# Substitutions in a nanobody designed against a protein arginine phosphatase

The target was the low molecular weight protein arginine phosphatase from Clostridium.

Target sequence: MKILFVCTGNTCRSCMAEAIFNSMSNRGRITAQSAGILVTSHNKTSKNASLVIKENLNTDISDRLAVQLMPEMIRQADYIFTMTAGLKNSVSSNFPEYKNKIFSLPEFVGESDDVIDPMGGDITVYRKTFAQLKVYIIFLITRLKEDRGIY

Starting nanobody sequence, numbered sequentially: QVQLVETGGGLVQAGGSLRLSCAASGSTSSIEDMGWFRQAPGKEREFVATIYWSTGDTYYADSVKGRFTISRDNGKNMVYLQMHSLKPEDTAIYYCAAWSLGGTGDFLLDVYWGQGTQVTVSS

All structures and binding outcomes described here were predicted by computation rather than measured.

## D106N and D110E

The CDR3 substitutions D106N and D110E together raised predicted affinity and became the baseline. Binder N106 kept the backbone hydrogen bonds with target N26 and Y151, added a side-chain bond to the Y151 backbone, and lay against R29 and Y151 instead of I30 and I150. Binder E110 lost the salt bridge to target K145. The amide's ability to donate a hydrogen bond may have outweighed that loss, but neither substitution was tested alone.

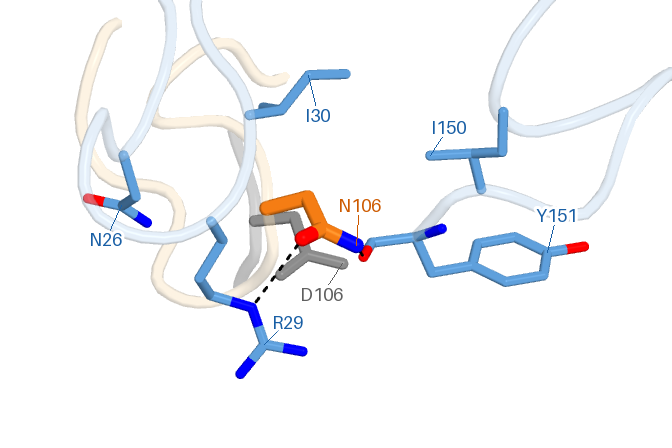
Binder D106N, with the old side chain in gray, the new one in orange, and target N26, R29, I30, I150 and Y151 in blue. The close-ups each come from a single predicted structure, whose polar contacts are dashed; a bond that most other predictions lack is treated as absent in the text.

## Y52F, Y59L and L109F

With Y52F and Y59L in CDR2 and L109F in CDR3, predicted affinity fell. Binder F52 still touched target A131 and K134, while L59 exchanged target A131 for V135. Binder F109 stayed against target M24, I138 and I141 but lost its backbone hydrogen bond with M24, and neighboring CDR3 residues lost packing. The larger ring may have displaced the loop, although the CDR2 changes could also have contributed.

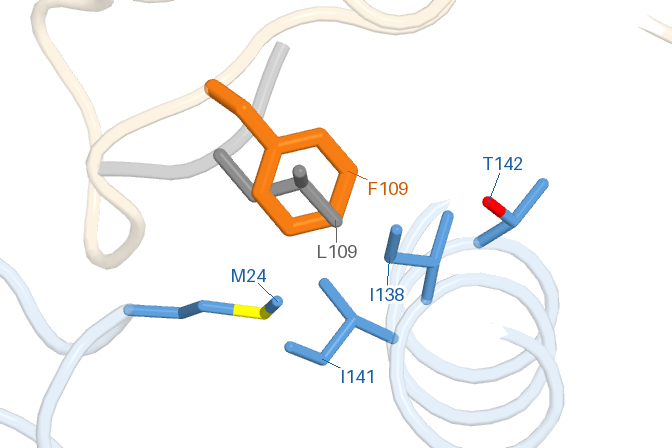
Binder L109F with target M24, I138, I141 and T142.

## Y59K

Predicted affinity was lower for the CDR2 variant Y59K. The tyrosine had rested on A131 and Q132 of a target helix, whereas lysine kept only A131. Binder F47 also lost a backbone hydrogen bond to target E111. A flexible, charged chain probably covered this surface less well than a flat ring.

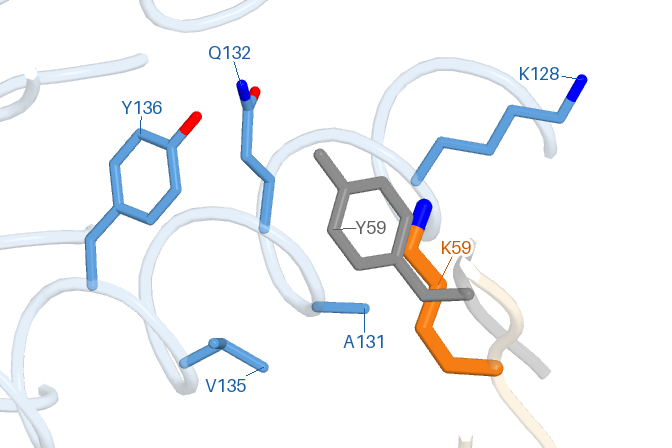
Binder Y59K with target K128, A131, Q132, V135 and Y136.

## G103A

G103A, in CDR3, lowered predicted affinity. The glycine had only grazed target N26, and alanine made no consistent contact, while binder L108 lost its packing against N26. These small changes explained little, though glycine may have permitted a loop shape less accessible to alanine.

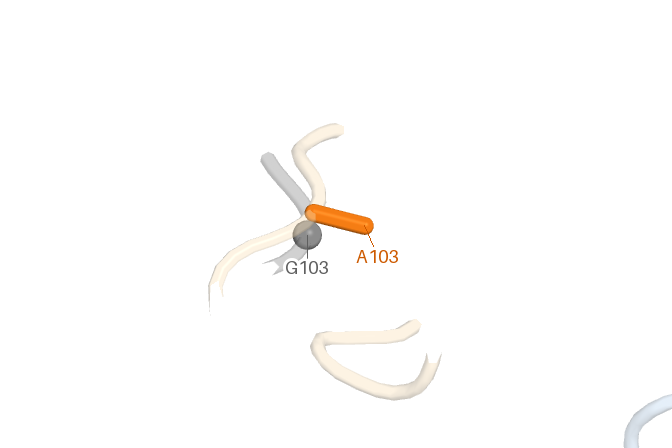
Binder G103A, with no target residue near enough to be drawn.

## L109W

The CDR3 substitution L109W made predicted affinity fall sharply. Leucine had fitted against target M24, I138 and I141. Tryptophan lost both isoleucines and the backbone hydrogen bond with M24, and binder M24-facing L101 and nearby F107 also lost packing. In this loop, the indole appeared too bulky to sit where leucine had.

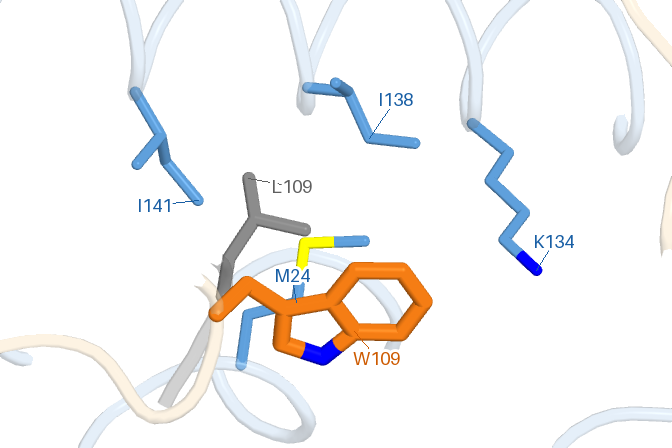
Binder L109W with target M24, K134, I138 and I141.

## Y52M, L108N and L109W

Combining Y52M in CDR2 with L108N and L109W in CDR3 left predicted affinity about unchanged, and the baseline was retained. Binder M52 touched target F130 and A131 instead of A131 and K134. Binder N108 gave up packing on target S25 and N26 but hydrogen-bonded to the S23 backbone, and W109 now reached target K134 and I138 as well as M24. One or both accompanying substitutions apparently offset the cost of tryptophan.

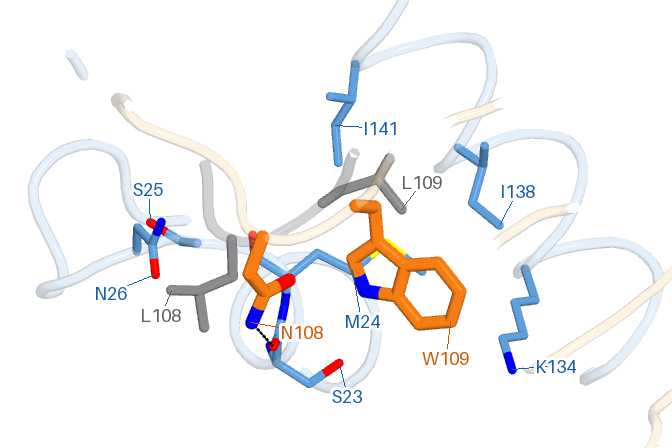
Binder L109W and L108N with target S23 to N26, K134, I138 and I141.

## D33Q, G105H and F107W

For D33Q in CDR1 with G105H and F107W in CDR3, predicted affinity was far lower. The variant could not be placed reliably on the target. In the baseline, binder D33 formed a salt bridge with target K134, G105 made a backbone hydrogen bond to target N26, and F107 sat among target F21, I30, I141, L144 and I150. Lost charge pairing and crowding were both plausible causes, but could not be separated.

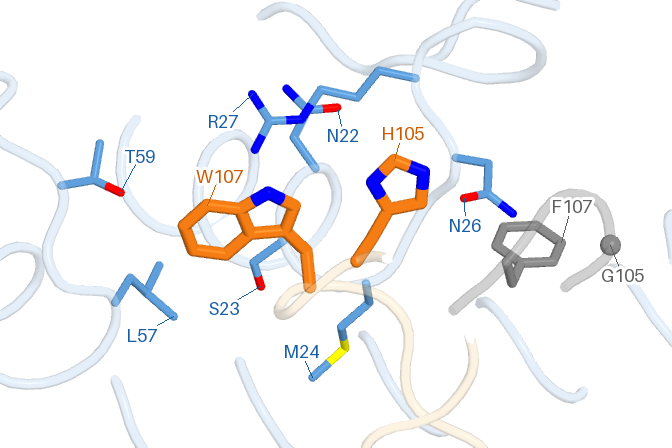
Binder F107W and G105H, laid onto the earlier design's pose, near target N22, S23, M24, N26 and R27.

## N106H and F107L

N106H and F107L, adjacent in CDR3, gave lower predicted affinity. Binder H106 preserved the backbone bonds with target N26 and Y151, but G105 lost its bond to N26. Binder L107 kept much of the phenylalanine's packing, losing target S25 and L144 and gaining Y151. Leucine may have filled this hydrophobic pocket less completely, although its effect was not isolated.

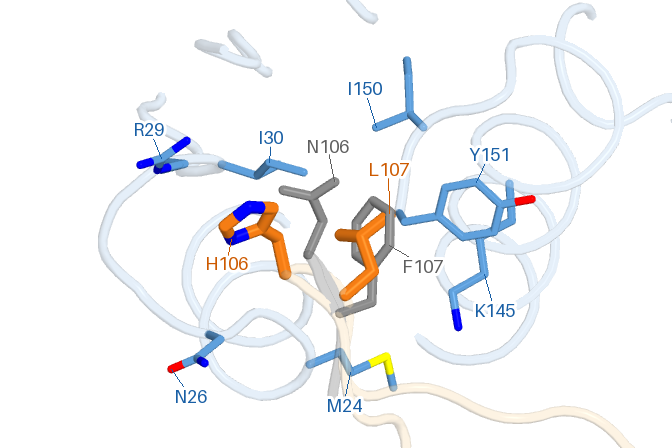
Binder F107L and N106H with target N26, R29, I30, K145, I150 and Y151.

## T50L

Predicted affinity held roughly steady with T50L in CDR2, which was not carried forward. Threonine had packed against target V135, whereas leucine only brushed A131 and V135, and binder Y52 lost its packing on target A131 and K134. The added hydrophobic bulk seemed to find no useful surface.

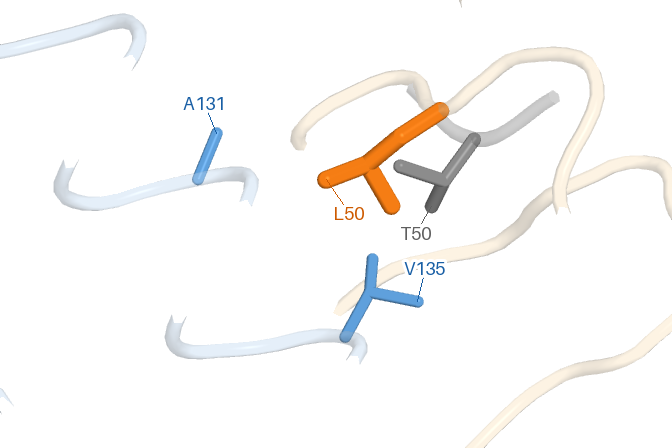
Binder T50L with target A131 and V135.

## Y59G

The CDR2 variant Y59G had lower predicted affinity than the baseline. Removing the side chain eliminated packing on target A131 and Q132 and left no stable contact. Since both glycine and lysine fell short, loss of the tyrosine seemed a better shared explanation than added charge.

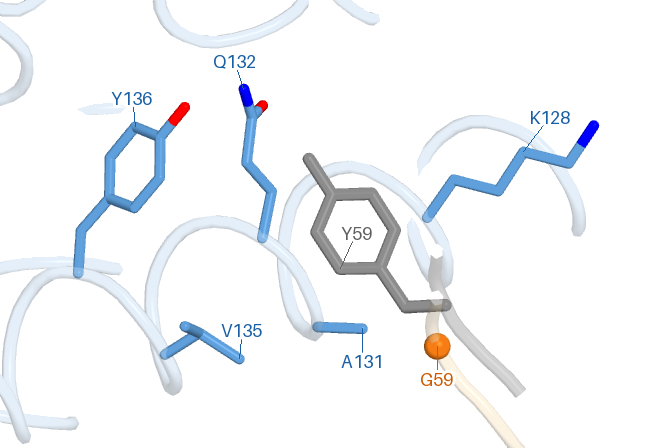
Binder Y59G with target K128, A131, Q132, V135 and Y136.

## Y52I

Predicted affinity rose with Y52I in CDR2, and this variant became the baseline. Isoleucine kept the contact with target A131 but not K134. Elsewhere, binder D57 gained packing on target R127 and G105 gained a backbone bond to target R29, while F107 lost some packing. A smaller residue may have let CDR2 settle differently, but the mixed contact changes gave no clear explanation.

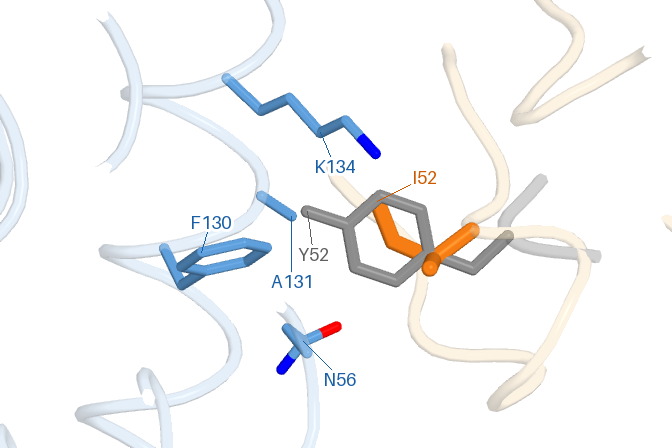
Binder Y52I with target N56, F130, A131 and K134.

## I52T, L101M and N106K

I52T in CDR2, with L101M and N106K in CDR3, gave higher predicted affinity, and all three were carried forward. Binder T52 replaced packing on target A131 with a hydrogen bond to K134, and M101 lay on target M24 as leucine had. Binder K106 kept its backbone bonds and extended its packing to target M1, R29 and I150, while W99 gained contacts with target F139 and T142. Both a polar partner for K134 and the long lysine chain could have helped, but credit could not be assigned.

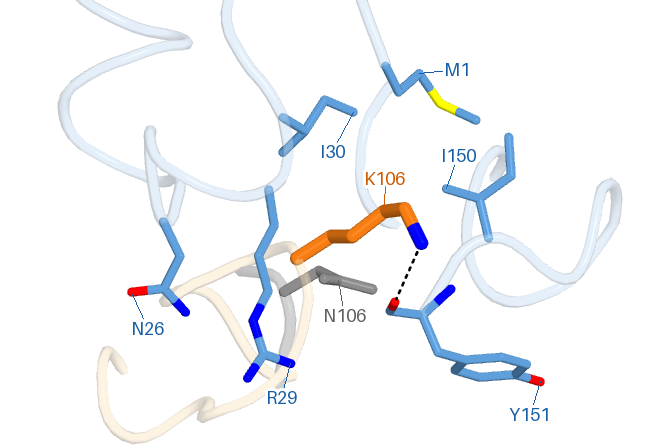
Binder N106K with target M1, N26, R29, I30, I150 and Y151.

## T52D

T52D, in CDR2, raised predicted affinity and entered the baseline. The hydrogen bond to target K134 became a salt bridge, and binder E32 joined D33 in pairing with the same lysine. Binder Y59 gained hydrogen bonds to target E111 and Y136, although framework E44 lost its salt bridge with target R143. Better charge complementarity around K134 was the likeliest explanation.

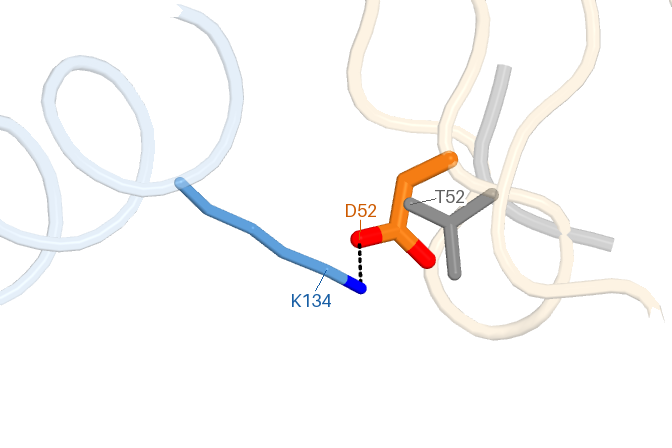
Binder T52D with target K134.

## F107Y

With F107Y in CDR3, predicted affinity fell. Tyrosine remained against target I30, I141 and K145 but lost F21, L144 and I150, and binder K106 lost packing on target I150 and Y151. The added hydroxyl was probably hard to accommodate in this largely nonpolar pocket.

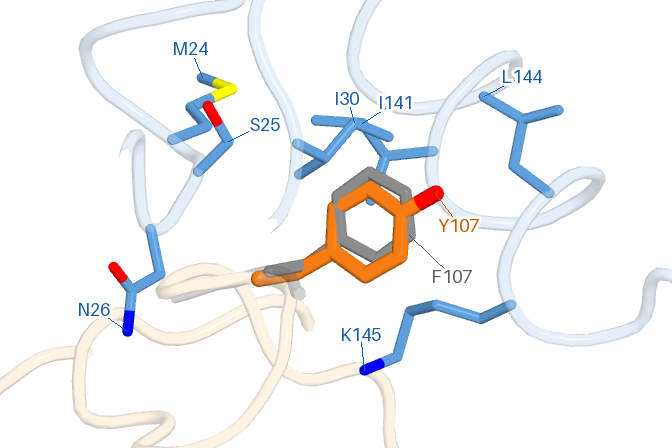
Binder F107Y with target M24 to N26, I30, I141, L144 and K145.

## D33F, D52G and L108P

D33F in CDR1, D52G in CDR2 and L108P in CDR3 together sent predicted affinity far below the baseline. No dependable bound arrangement emerged, so new contacts could not be assessed. The variant removed two acidic partners of target K134 and put proline where the binder backbone had hydrogen-bonded with target M24. Proline restricts the backbone and lacks an amide hydrogen, so either region could have been disrupted.

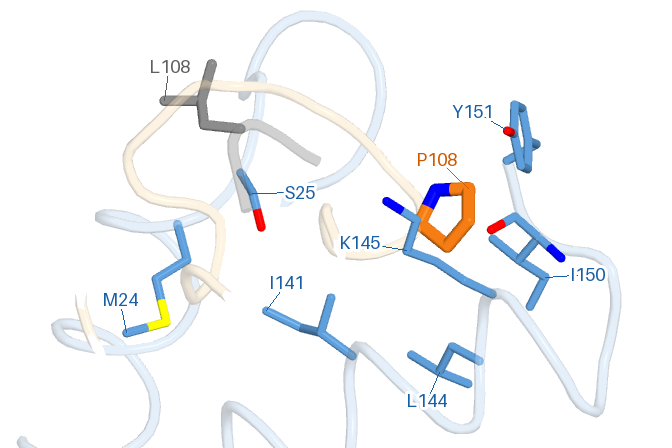
Binder L108P, laid onto the earlier design's pose, near target M24, S25, I141, L144 and K145.

## Y59R

Predicted affinity was much lower for Y59R in CDR2. The tyrosine had hydrogen-bonded to target E111 and Y136 and packed against both, as well as V135. Arginine kept only V135 and formed no salt bridge with E111. As with lysine, a long cationic chain seemed unable to replace the phenol ring.

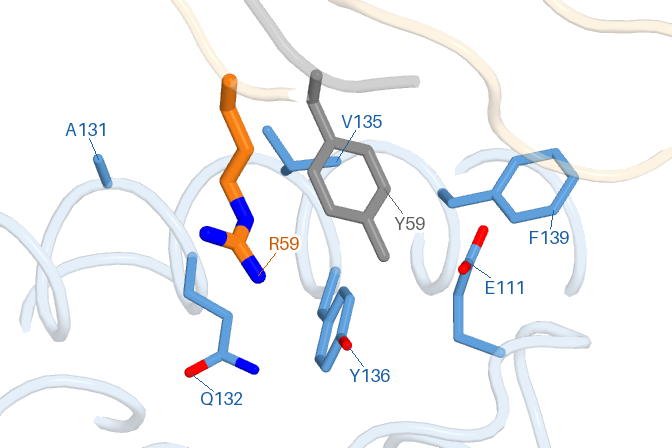
Binder Y59R with target E111, A131, Q132, V135, Y136 and F139.

## Final design: Y52D, L101M, D106K and D110E

The best design was the baseline established by T52D, with far higher predicted affinity than the starting nanobody and a confidently modelled interface.

Final sequence: QVQLVETGGGLVQAGGSLRLSCAASGSTSSIEDMGWFRQAPGKEREFVATIDWSTGDTYYADSVKGRFTISRDNGKNMVYLQMHSLKPEDTAIYYCAAWSMGGTGKFLLEVYWGQGTQVTVSS

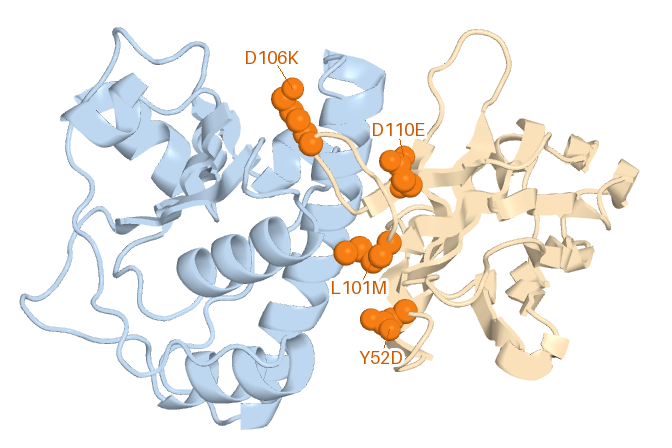
The final complex, with the target in pale blue, the binder in pale orange, and side chains differing from the start as orange spheres.

The predictions favored a CDR3 whose backbone hydrogen-bonded to target M24, N26 and Y151 while its side chains fitted the adjoining hydrophobic surface. Phenylalanine suited binder position 107, among target F21, I30, I141, L144 and I150, and leucine suited position 109, against target M24, I138 and I141. Binder M101, K106 and E110 were retained, but only as parts of combined substitutions.

Along the target helix, the predictions favored acidic residues around K134, with aspartate at binder position 52 joining E32 and D33, and tyrosine at position 59 facing target E111, V135 and Y136. Binder F37, F47 and W99 covered target F139 but were never varied.

The predictions argued against replacing binder Y59 or G103, adding a hydroxyl at 107, or placing tryptophan at 109 without compensating changes. Loss of D33, tryptophan at 107 and proline at 108 also warranted caution, although each appeared only in combinations with much lower predicted affinity.